# Editing an antibody against a LuxR-type helix-turn-helix protein

The starting design is an antibody Fv that sits across a largely helical face of its target, an HTH luxR-type domain-containing protein from Ignavibacteriota. All structures and binding effects described here are inferred by computation, and none has been measured.

Target sequence: MLKRITSLSFSLSKSIIKYFRRKKYGRISPQQELSDLEKKILEEISVGKSYHTIADELSITSDDVQKHIRIIYEKLQKKEK

Starting design: VH: EVKLLESGPGLVQPSQTLSLTCTVSGFSLTDYGVSWVRQPPGKGLEWIAAIYLDGNTDYNSALKSRLSINRDTSKSQVFLKMNSLQTEDTAIYFCTRLLLLFQLDYWGPGTMVTVSS VL: DIQMTQSPPSLSASLGDKVTITCQASQDIDGFLAWYQQKPGKAPRQLIRYASFLALGTPSRFSGSGSGRDFSFSISNVASEDIASYYCLQVYDGMTFGAGTKLEIK

In silico complex, binder last:
């Protein structure tokens, strides 16, 4: 169920750190912009909340949290422009 | 009930190889990583190595040439080896659970390793 | 590569005091800093992550602040169970602990 996300944990951690660095210096491209929900989920992950806790707080399913995390990861991997 | 427990030889001689085992329970090594941190007597904490849930590894650059970290997920064990021990490698060695963004949430009680001739 | 300068190396407080510990990074690390407590003879415990967010079970009298290079950790209403050494940890590039601060109660 969480197989794809768990297999990306190291890469996701590095991508999150890189995202905050780029955000601070105004270097977020349109393809890397996160929705308000995606930003909320990223913040909750960054402070160490479990996906189950995030799902409960947002009143969505754990599968939905996983889908959003995958979208976040893919946006953070895009380096176009 | 997340638990981590270190085990090792206690006393080793210079130039020998240190072998430490971290045995975990209450979580799967396929869901969380493990990191090693050491503390020389009366001194501060020093990060050593990590093995992530996907099996990727990372090492303190100053120690990397002497270190190897491995795991057996079916036995819930993580192994640390350090070659060419010196007296300055004397420390308490902790294993700790590694979360996303390199957070260390649960720690073992540590095991003392003394390197002396 | 990133050095963490933690101060003071030790401090002494009375019960009920507020104390503050600082860490300065050798470069901008955004908010990727955590605070750990180590009581005598025990393993460390994480108190704060991402500079200011309390880890689960951390009492609210503990707080953290800062971003960039300058970070602070405070204990309000110091209690006897707060006798410990405190360490910052940067996780922006590799992992580097500060040298630690030993808190004693008068």
């Amino acid at each position: 169920m969480l197989k794809r996300i768990t297999s990306l944990s190291f890469s996701l951690s590095k991508s999150i750190i890189k995202y905050f660095r780029r955000k601070k210096y105004g270097r977020i491209s349109p393809q890397q912009e996160l929705s308000d929900l995606e930003k909320k989920i990223l913040e909750e992950i960054s402070v160490g909340k479990s996906y189950h806790t995030i799902a409960d707080e947002l009143s969505i399913t754990s599968d939905d949290v996983q889908k959003h995390i995958r979208i976040i990861y893919e946006k953070l991997q895009k380096k176009e422009k | 009930e997340v638990k981590l427990l270190e085990s090792g030889p206690g006393l080793v001689q210079p130039s020998q190889t240190l072998s430490l085992t971290c045995t975990v329970s209450g979580f799967s090594l396929t869901d969380y990583g493990v990191s090693w941190v050491r503390q020389p007597p009366g001194k501060g904490l020093e990060w050593i190595a990590a093995i992530y849930l996907d099996g990727n590894t990372d090492y303190n650059s100053a120690l990397k040439s002497r270190l190897s970290i491995n795991r057996d997920t079916s036995k819930s064990q993580v192994f640390l080896k350090m070659n060419s021990l010196q007296t300055e490698d004397t420390a308490i060695y902790f294993c700790t659970r590694l979360l996303l963004l390199f957070q260390l949430d649960y720690w073992g009680p540590g095991t003392m390793v003394t390197v002396s001739s | 590569d990133i050095q963490m300068t933690q101060s003071p190396p030790s401090l002494s407080a009375s019960l009920g005091d507020k104390v503050t510990i600082t860490c300065q990074a050798s470069q901008d690390i955004d908010g990727f800093l955590a605070w750990y407590q180590q009581k005598p003879g025990k393993a460390p415990r994480q108190l704060i992550r991402y500079a200011s967010f309390l880890a689960l079970g951390t009492p609210s009298r503990f707080s953290g602040s800062g971003s960039g290079r300058d970070f602070s950790f405070s204990i309000s209403n110091v209690a006897s169970e707060d006798i410990a050494s405190y360490y910052c940890l940067q996780v922006y590039d590799g992992m580097t602990f500060g040298a630690g601060t030993k808190l004693e109660i008068k």

Binder residues carry H: for the heavy chain or L: for the light chain, while target residues have no prefix. Numbering is sequential along each chain.

The heavy chain's CDR-H3 loop lies against the target between Ser9 and Ile17, also reaching Ile45 and Ser46. CDR-H2 sits by Thr6, Ser7 and Phe10. The light chain meets Ile17, Phe20, Arg21 and Lys24 on one side and Val47 on the other. Each step is compared with the best design so far, called the reference, which is initially the starting design.

## 1. H:Leu100Tyr, H:Leu101Arg and L:Phe53Trp

H:Leu100 rests on Ser9, Leu12, Ser13 and Ile45. H:Leu101 contacts Ile16, Ile17, Ser46 and Ser13, to which its backbone hydrogen-bonds. L:Phe53 lies on Val47. If all three edits are introduced, is binding predicted to drop?

Yes, it is predicted to drop, and no reliable pose emerges. Added bulk and a charge may suit these largely nonpolar sites poorly, though this step cannot separate the edits.

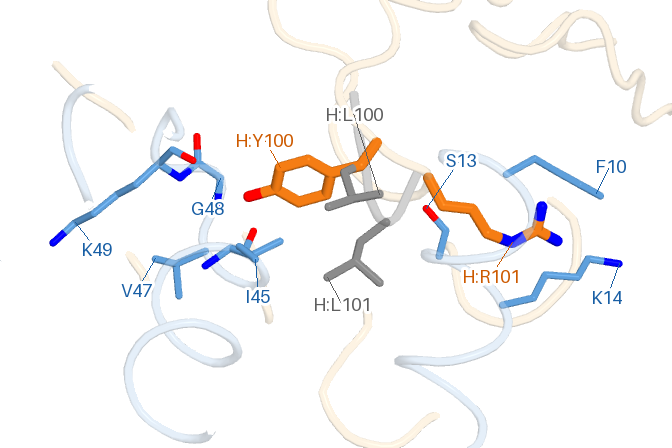
H:Leu100Tyr and H:Leu101Arg are laid onto the earlier pose near Ser13, Ile45 and Val47, with old side chains gray, new ones orange and target residues blue. Here and below, any dashes link polar atoms that lie close in one sampled model; the text counts only contacts that most of the models share.

## 2. H:Leu53His, H:Asn56Ser and H:Leu100Ile

H:Leu53 contacts Thr6 and Ser9, H:Asn56 grazes Phe10, and H:Leu100 reaches Ser9, Leu12, Ser13 and Ile45. Might this variant be expected to bind more poorly?

No, predicted binding is similar, and the reference stays. H:His53 keeps Ser9, H:Ser56 still grazes Phe10, and H:Ile100 keeps only Leu12. Isoleucine's hydrophobic character may preserve what matters, although the edits could also offset one another.

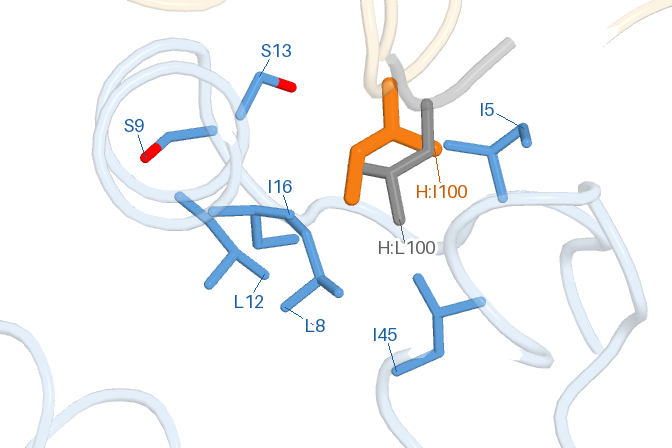
H:Leu100Ile is shown with Ser9, Leu12, Ser13 and Ile45.

## 3. L:Phe53Trp

The phenylalanine resting on Val47 now changes alone. Would you class the edit as affinity-enhancing, affinity-reducing or neutral?

It is predicted to be affinity-reducing, and the model cannot place the binder with confidence. Tryptophan's larger ring may not fit beside Val47. Since this edit is unfavorable by itself, step 1 says little about its two heavy-chain edits.

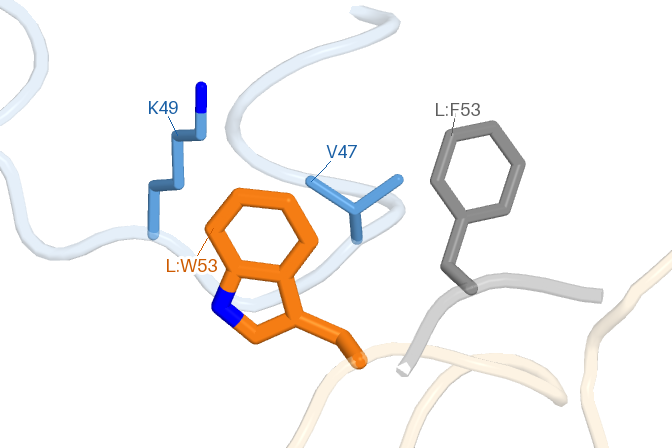
L:Phe53Trp is shown with Val47 and Lys49.

## 4. H:Leu101Gly

This leucine lies among Ser13, Ile16, Ile17 and Ser46. How does removing its side chain affect recognition of the target?

Recognition is predicted to suffer, leaving the pose uncertain. Glycine could still form the backbone hydrogen bond to Ser13, but it offers the isoleucines no hydrophobic side chain and may loosen the loop.

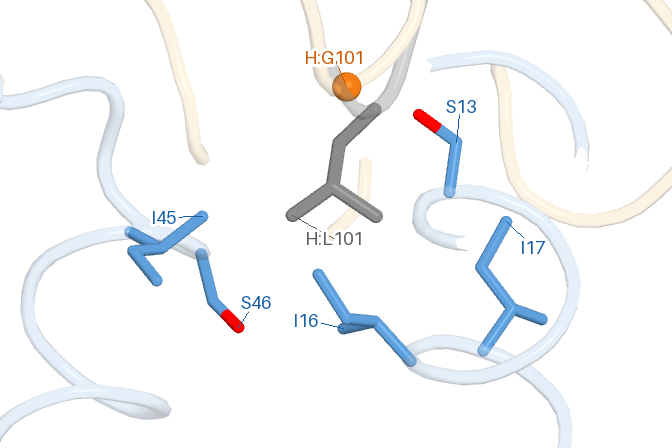
H:Leu101Gly is shown with Ser13, Ile16, Ile17 and Ser46.

## 5. H:Tyr52Lys, H:Leu53Lys and L:Asp28Tyr

H:Tyr52 leans on Phe10, and H:Leu53 on Thr6 and Ser9. L:Asp28 forms a salt bridge with Lys24 and a hydrogen bond with Tyr25. Are these edits likely to harm binding?

Yes, they are predicted to be harmful, and no dependable pose is found. Together they remove an aromatic partner for Phe10 and make the binder more positive against a target rich in lysine and arginine. Either change could contribute.

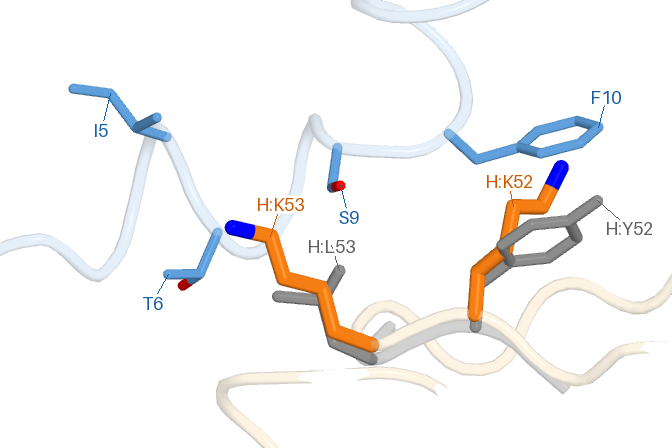
H:Tyr52Lys and H:Leu53Lys are laid onto the earlier pose near Thr6, Ser9 and Phe10.

## 6. H:Leu101Ile

Suppose the leucine against Ser13, Ile16, Ile17 and Ser46 becomes its isomer. Is binding predicted to drop?

No, it is predicted to stay level, so the reference is kept. H:Ile101 retains the backbone hydrogen bond and its contacts with Ser13, Ile16 and Ser46, but loses Ile17. Elsewhere, L:Tyr92 settles against Arg21. A hydrophobic side chain of this size seems to matter more than its exact branching.

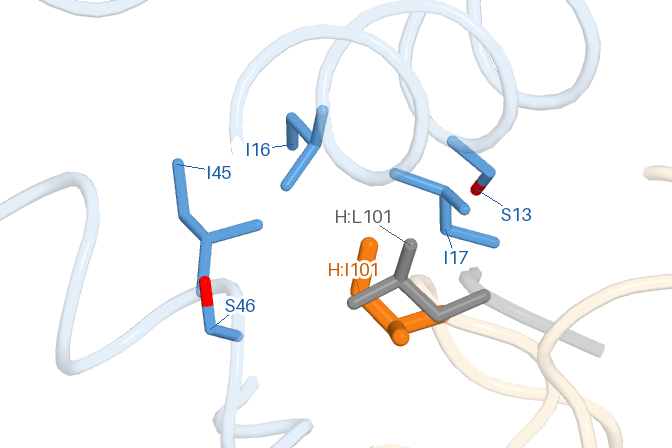
H:Leu101Ile is shown with Ser13, Ile16, Ile17 and Ser46.

## 7. H:Asp54Asn

H:Asp54 sits against Ser7. Might a neutral side chain of nearly the same shape be expected to bind more poorly?

Yes, poorer binding is expected, with no well-defined pose. The Ser7 contact does not explain this. The negative charge may help attract the basic target or hold the loop in shape.

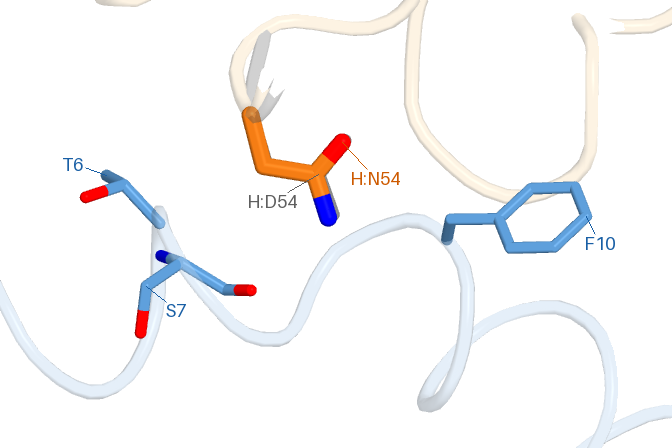
H:Asp54Asn is laid onto the earlier pose near Thr6, Ser7 and Phe10.

## 8. L:Asp30Pro

L:Asp30 only brushes Phe20, Arg21 and Lys24. Should proline here enhance affinity, reduce it or leave it alone?

It is predicted to reduce affinity, and the binder's placement becomes unclear. Such light contacts hardly account for that. Proline may distort CDR-L1, and it also removes a negative charge near two basic residues.

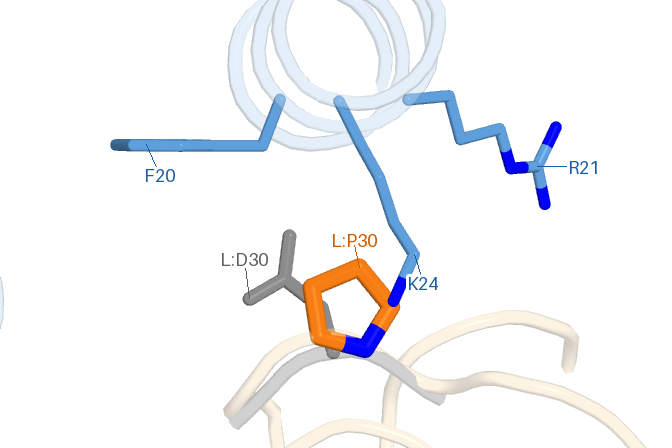
L:Asp30Pro is shown with Phe20, Arg21 and Lys24.

## 9. H:Tyr52Trp, H:Leu100Lys and H:Leu101Asp

H:Tyr52 contacts Phe10, while the two leucines cover Leu12, Ser13, Ile16, Ile17 and Ile45. What do these edits do to recognition?

Predicted recognition suffers, and no convincing pose remains. Burying charges against hydrophobic residues is costly, which makes the leucine replacements plausible causes, but the tryptophan's share is unknown.

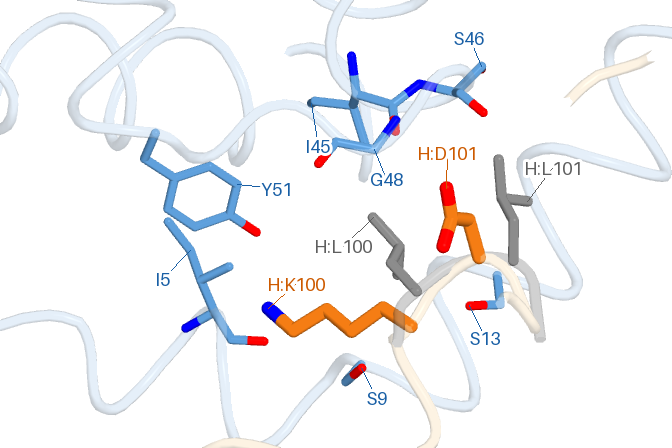
H:Leu100Lys and H:Leu101Asp are laid onto the earlier pose near Ser9, Ser13, Ile45 and Ser46.

## 10. L:Tyr50Leu

L:Tyr50 makes only glancing contact with Phe20 and Ser46. Is leucine likely to harm binding?

No, the edit is predicted to be neutral and is not carried forward. L:Leu50 just skims Ser46. L:Arg49 gains a hydrogen bond to the Ser46 backbone and L:Phe53 reaches Glu43, while L:Arg49 leaves Gly48 and H:Leu101 leaves Ser46. These gains and losses may roughly cancel.

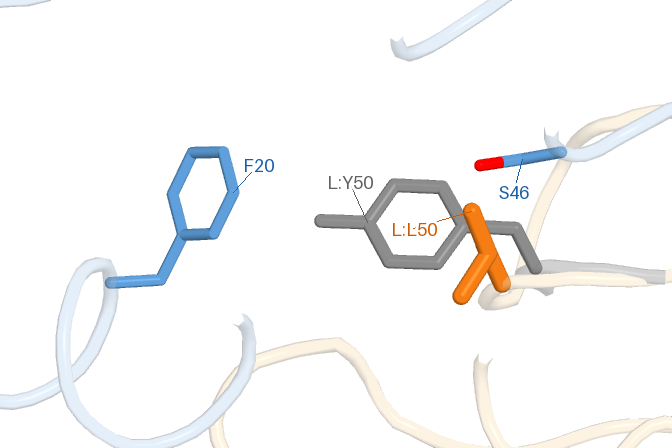
L:Tyr50Leu is shown with Phe20 and Ser46.

## 11. L:Phe32Lys

L:Phe32 nestles against Ile17 and Phe20. Assuming lysine takes its place, is binding predicted to drop?

Yes, a drop is predicted, and the pose is no longer trustworthy. A flexible, charged side chain is probably a poor substitute for a ring on this hydrophobic patch, especially with Arg21 nearby.

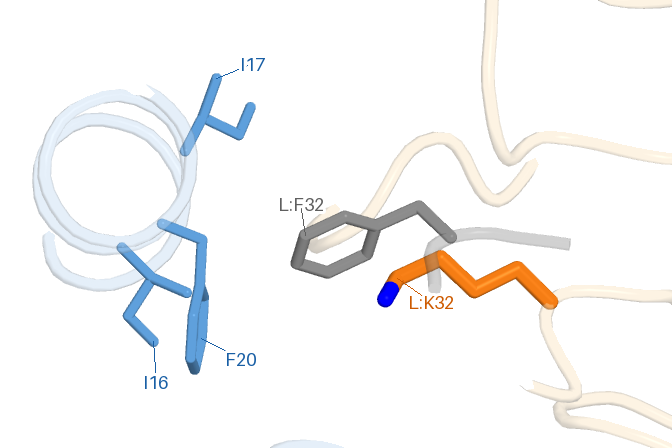
L:Phe32Lys is shown with Ile16, Ile17 and Phe20.

## 12. H:Leu101Gln

Here the leucine beside Ser13, Ile16, Ile17 and Ser46 becomes a polar residue of comparable size. Might the variant bind more poorly?

Yes, poorer binding is expected, without a settled pose. Taken with the glycine and isoleucine results, this suggests that the site needs both bulk and nonpolar character.

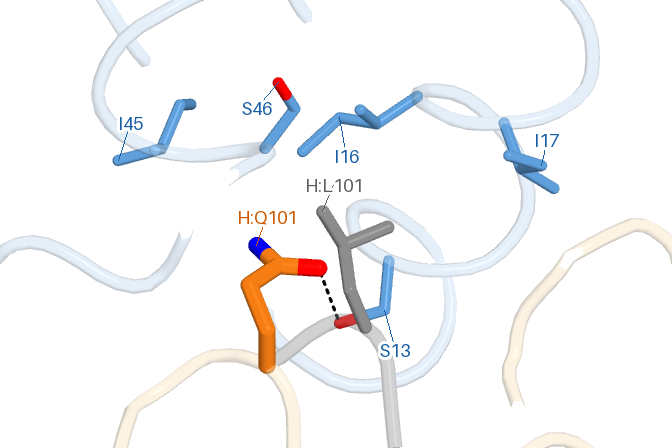
H:Leu101Gln is shown with Ser13, Ile16, Ile17 and Ser46.

## 13. L:Asp28Trp

L:Asp28 holds a salt bridge to Lys24 and a hydrogen bond to Tyr25. Would you class this edit as affinity-enhancing, affinity-reducing or neutral?

It is predicted to be affinity-enhancing, and the variant becomes the reference. L:Trp28 spreads over Phe20, Arg21 and Lys24. L:Tyr50 gains Val47, while L:Arg49 loses its hydrogen bond to that residue's backbone. A broad ring against phenylalanine and the long stems of arginine and lysine may be worth more than polar bonds that compete with water.

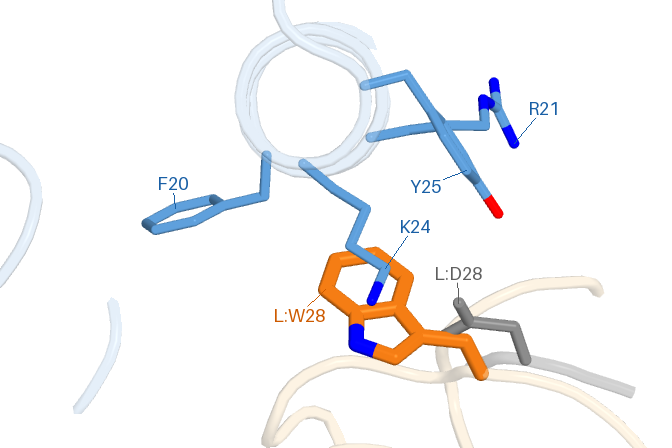
L:Asp28Trp is shown with Phe20, Arg21, Lys24 and Tyr25.

## 14. H:Leu53Pro

In the new reference, H:Leu53 contacts Thr6, Ser7 and Ser9. How does proline affect recognition?

Predicted recognition improves greatly, and this variant takes over as the reference. H:Pro53 touches only Ser7 and L:Trp28 slips off Phe20, but H:Asp31 gains a hydrogen bond to Thr6. The contacts alone do not explain so large a gain. Proline may stiffen CDR-H2 in a useful shape and leave room for H:Asp31 to approach.

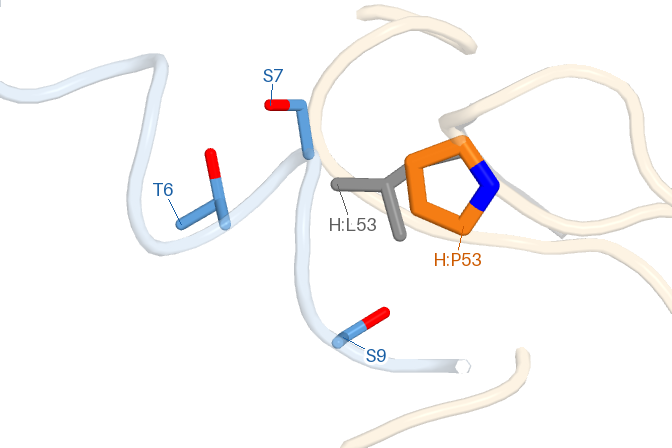
H:Leu53Pro is shown with Thr6, Ser7 and Ser9.

## 15. H:Asn56His, L:Asp30Glu and L:Tyr50His

H:Asn56 now rests on Phe10, L:Asp30 grazes Phe20, and L:Tyr50 lies on Val47. Are these edits likely to harm binding?

No, they are predicted to be beneficial, and all three enter the reference. H:His56 stays on Phe10, L:Glu30 reaches Phe20 properly, and L:His50 contacts both Ser46 and Val47. L:Trp28 also regains Phe20, and L:Phe53 adds Lys49. Glutamate offers more reach with the same charge, and histidine's compact ring may suit these partly polar edges, but no single edit can be credited.

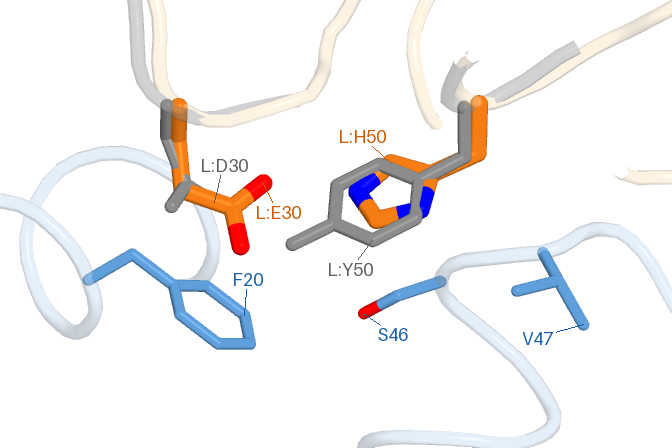
L:Tyr50His and L:Asp30Glu are shown with Phe20, Ser46 and Val47.

## 16. H:Asp31Arg, H:Asp54Ile and L:Tyr92Arg

H:Asp31 forms a salt bridge with Arg4 and a hydrogen bond with Thr6. H:Asp54 lightly touches Ser7 and Phe10. L:Tyr92 contacts Ile17 and hydrogen-bonds to Arg21. With all three replaced, is binding predicted to drop?

Yes, it is predicted to drop sharply, with no credible pose. The edits remove two acids and put arginines where the partners were Arg4 and Arg21. Charge repulsion is a plausible cause, though their separate effects are unresolved.

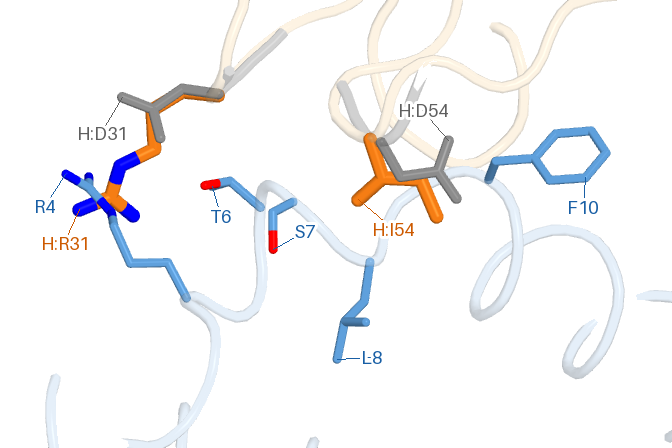
H:Asp31Arg and H:Asp54Ile are laid onto the earlier pose near Arg4, Thr6, Ser7 and Phe10.

## 17. H:Pro53Met

H:Pro53 sits against Ser7. Might a longer, flexible side chain be expected to bind more poorly?

Yes, poorer binding is expected, so proline stays. H:Met53 reaches Ser7 and Ser9, and H:Leu101 gains Ile45, but H:Asp31 loses its bonds to Arg4 and Thr6. As in step 14, this position seems to matter more for how it seats its neighbors than for how much it touches.

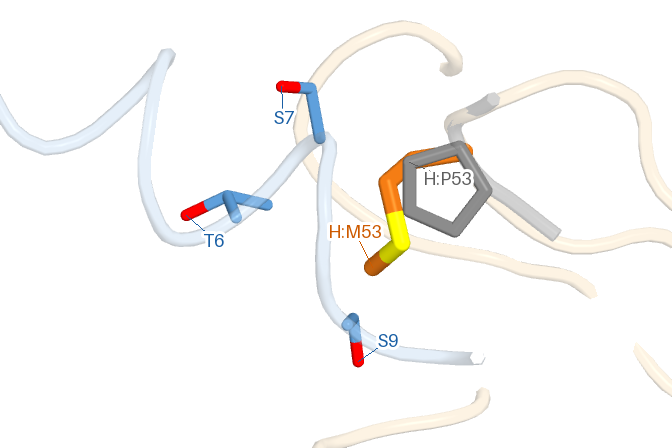
H:Pro53Met is shown with Thr6, Ser7 and Ser9.

## 18. H:Tyr52Asp

H:Tyr52 lays its ring against Phe10. Should aspartate enhance affinity, reduce it or be neutral?

It is predicted to reduce affinity, and the reference stands. H:Asp52 still touches Phe10 and hydrogen-bonds to its backbone, while H:Ala50, H:Asp58 and H:Leu98 close in on that residue. However, H:Asp31 loses its hydrogen bond to Thr6, and H:Leu100 loses Ser9. The new contacts apparently cannot make up for the missing ring and the shifted fit.

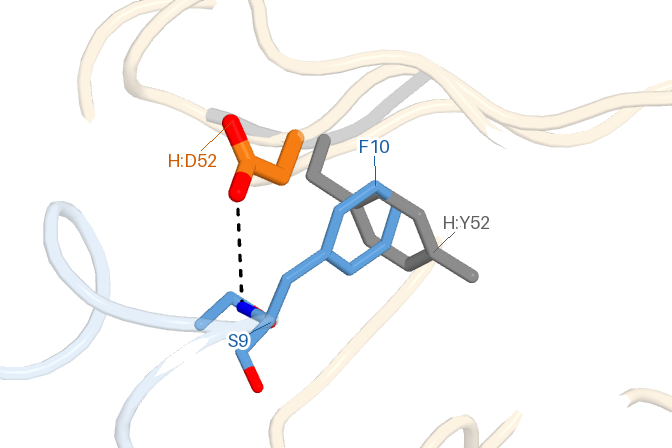
H:Tyr52Asp is shown with Ser9 and Phe10.

## What the predictions favor

The best design overall comes from step 15 and carries H:Leu53Pro, H:Asn56His, L:Asp28Trp, L:Asp30Glu and L:Tyr50His. It is predicted to bind far better than the starting design, and its interface is modelled with confidence.

Final design: VH: EVKLLESGPGLVQPSQTLSLTCTVSGFSLTDYGVSWVRQPPGKGLEWIAAIYPDGHTDYNSALKSRLSINRDTSKSQVFLKMNSLQTEDTAIYFCTRLLLLFQLDYWGPGTMVTVSS VL: DIQMTQSPPSLSASLGDKVTITCQASQWIEGFLAWYQQKPGKAPRQLIRHASFLALGTPSRFSGSGSGRDFSFSISNVASEDIASYYCLQVYDGMTFGAGTKLEIK

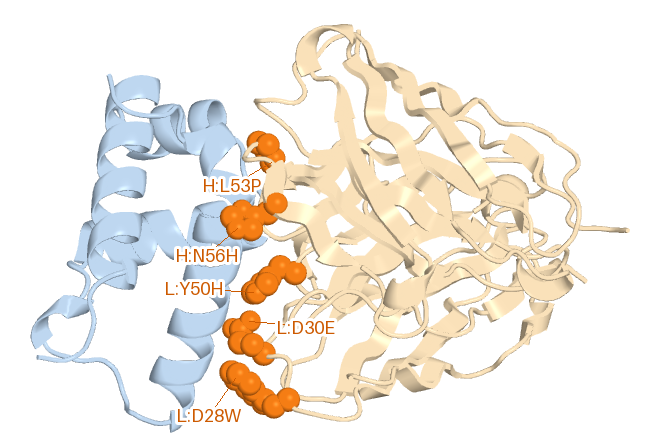
The whole final complex shows the target in pale blue, the binder in pale orange and the side chains that differ from the start as orange spheres.

The predictions favor a nonpolar center. H:Leu100, H:Leu101 and H:Phe102 together cover Leu12, Ser13, Ile16, Ile17 and Ile45, and H:101 does best with leucine or isoleucine. Around them, aromatic rings are favored: H:Tyr52 on Phe10, L:Phe32 on Ile17 and Phe20, L:Trp28 across Phe20, Arg21 and Lys24, and L:Phe53 on Val47. L:Tyr92 adds a ring on Ile17 and a hydrogen bond to Arg21.

At the edges, the favored design has a compact, rigid proline at H:53 and an aspartate at H:31 that pairs with Arg4 and Thr6. It keeps acids at H:54 and L:30, and its histidines at H:56 and L:50 are supported only as part of a combined change.

The predictions argue against glycine or polar residues at H:101, charged replacements for the rings at H:52 and L:32, tryptophan at L:53, proline at L:30 and asparagine at H:54. They also discourage adding positive charge against this basic face, since every variant that introduces lysine or arginine is predicted to bind worse.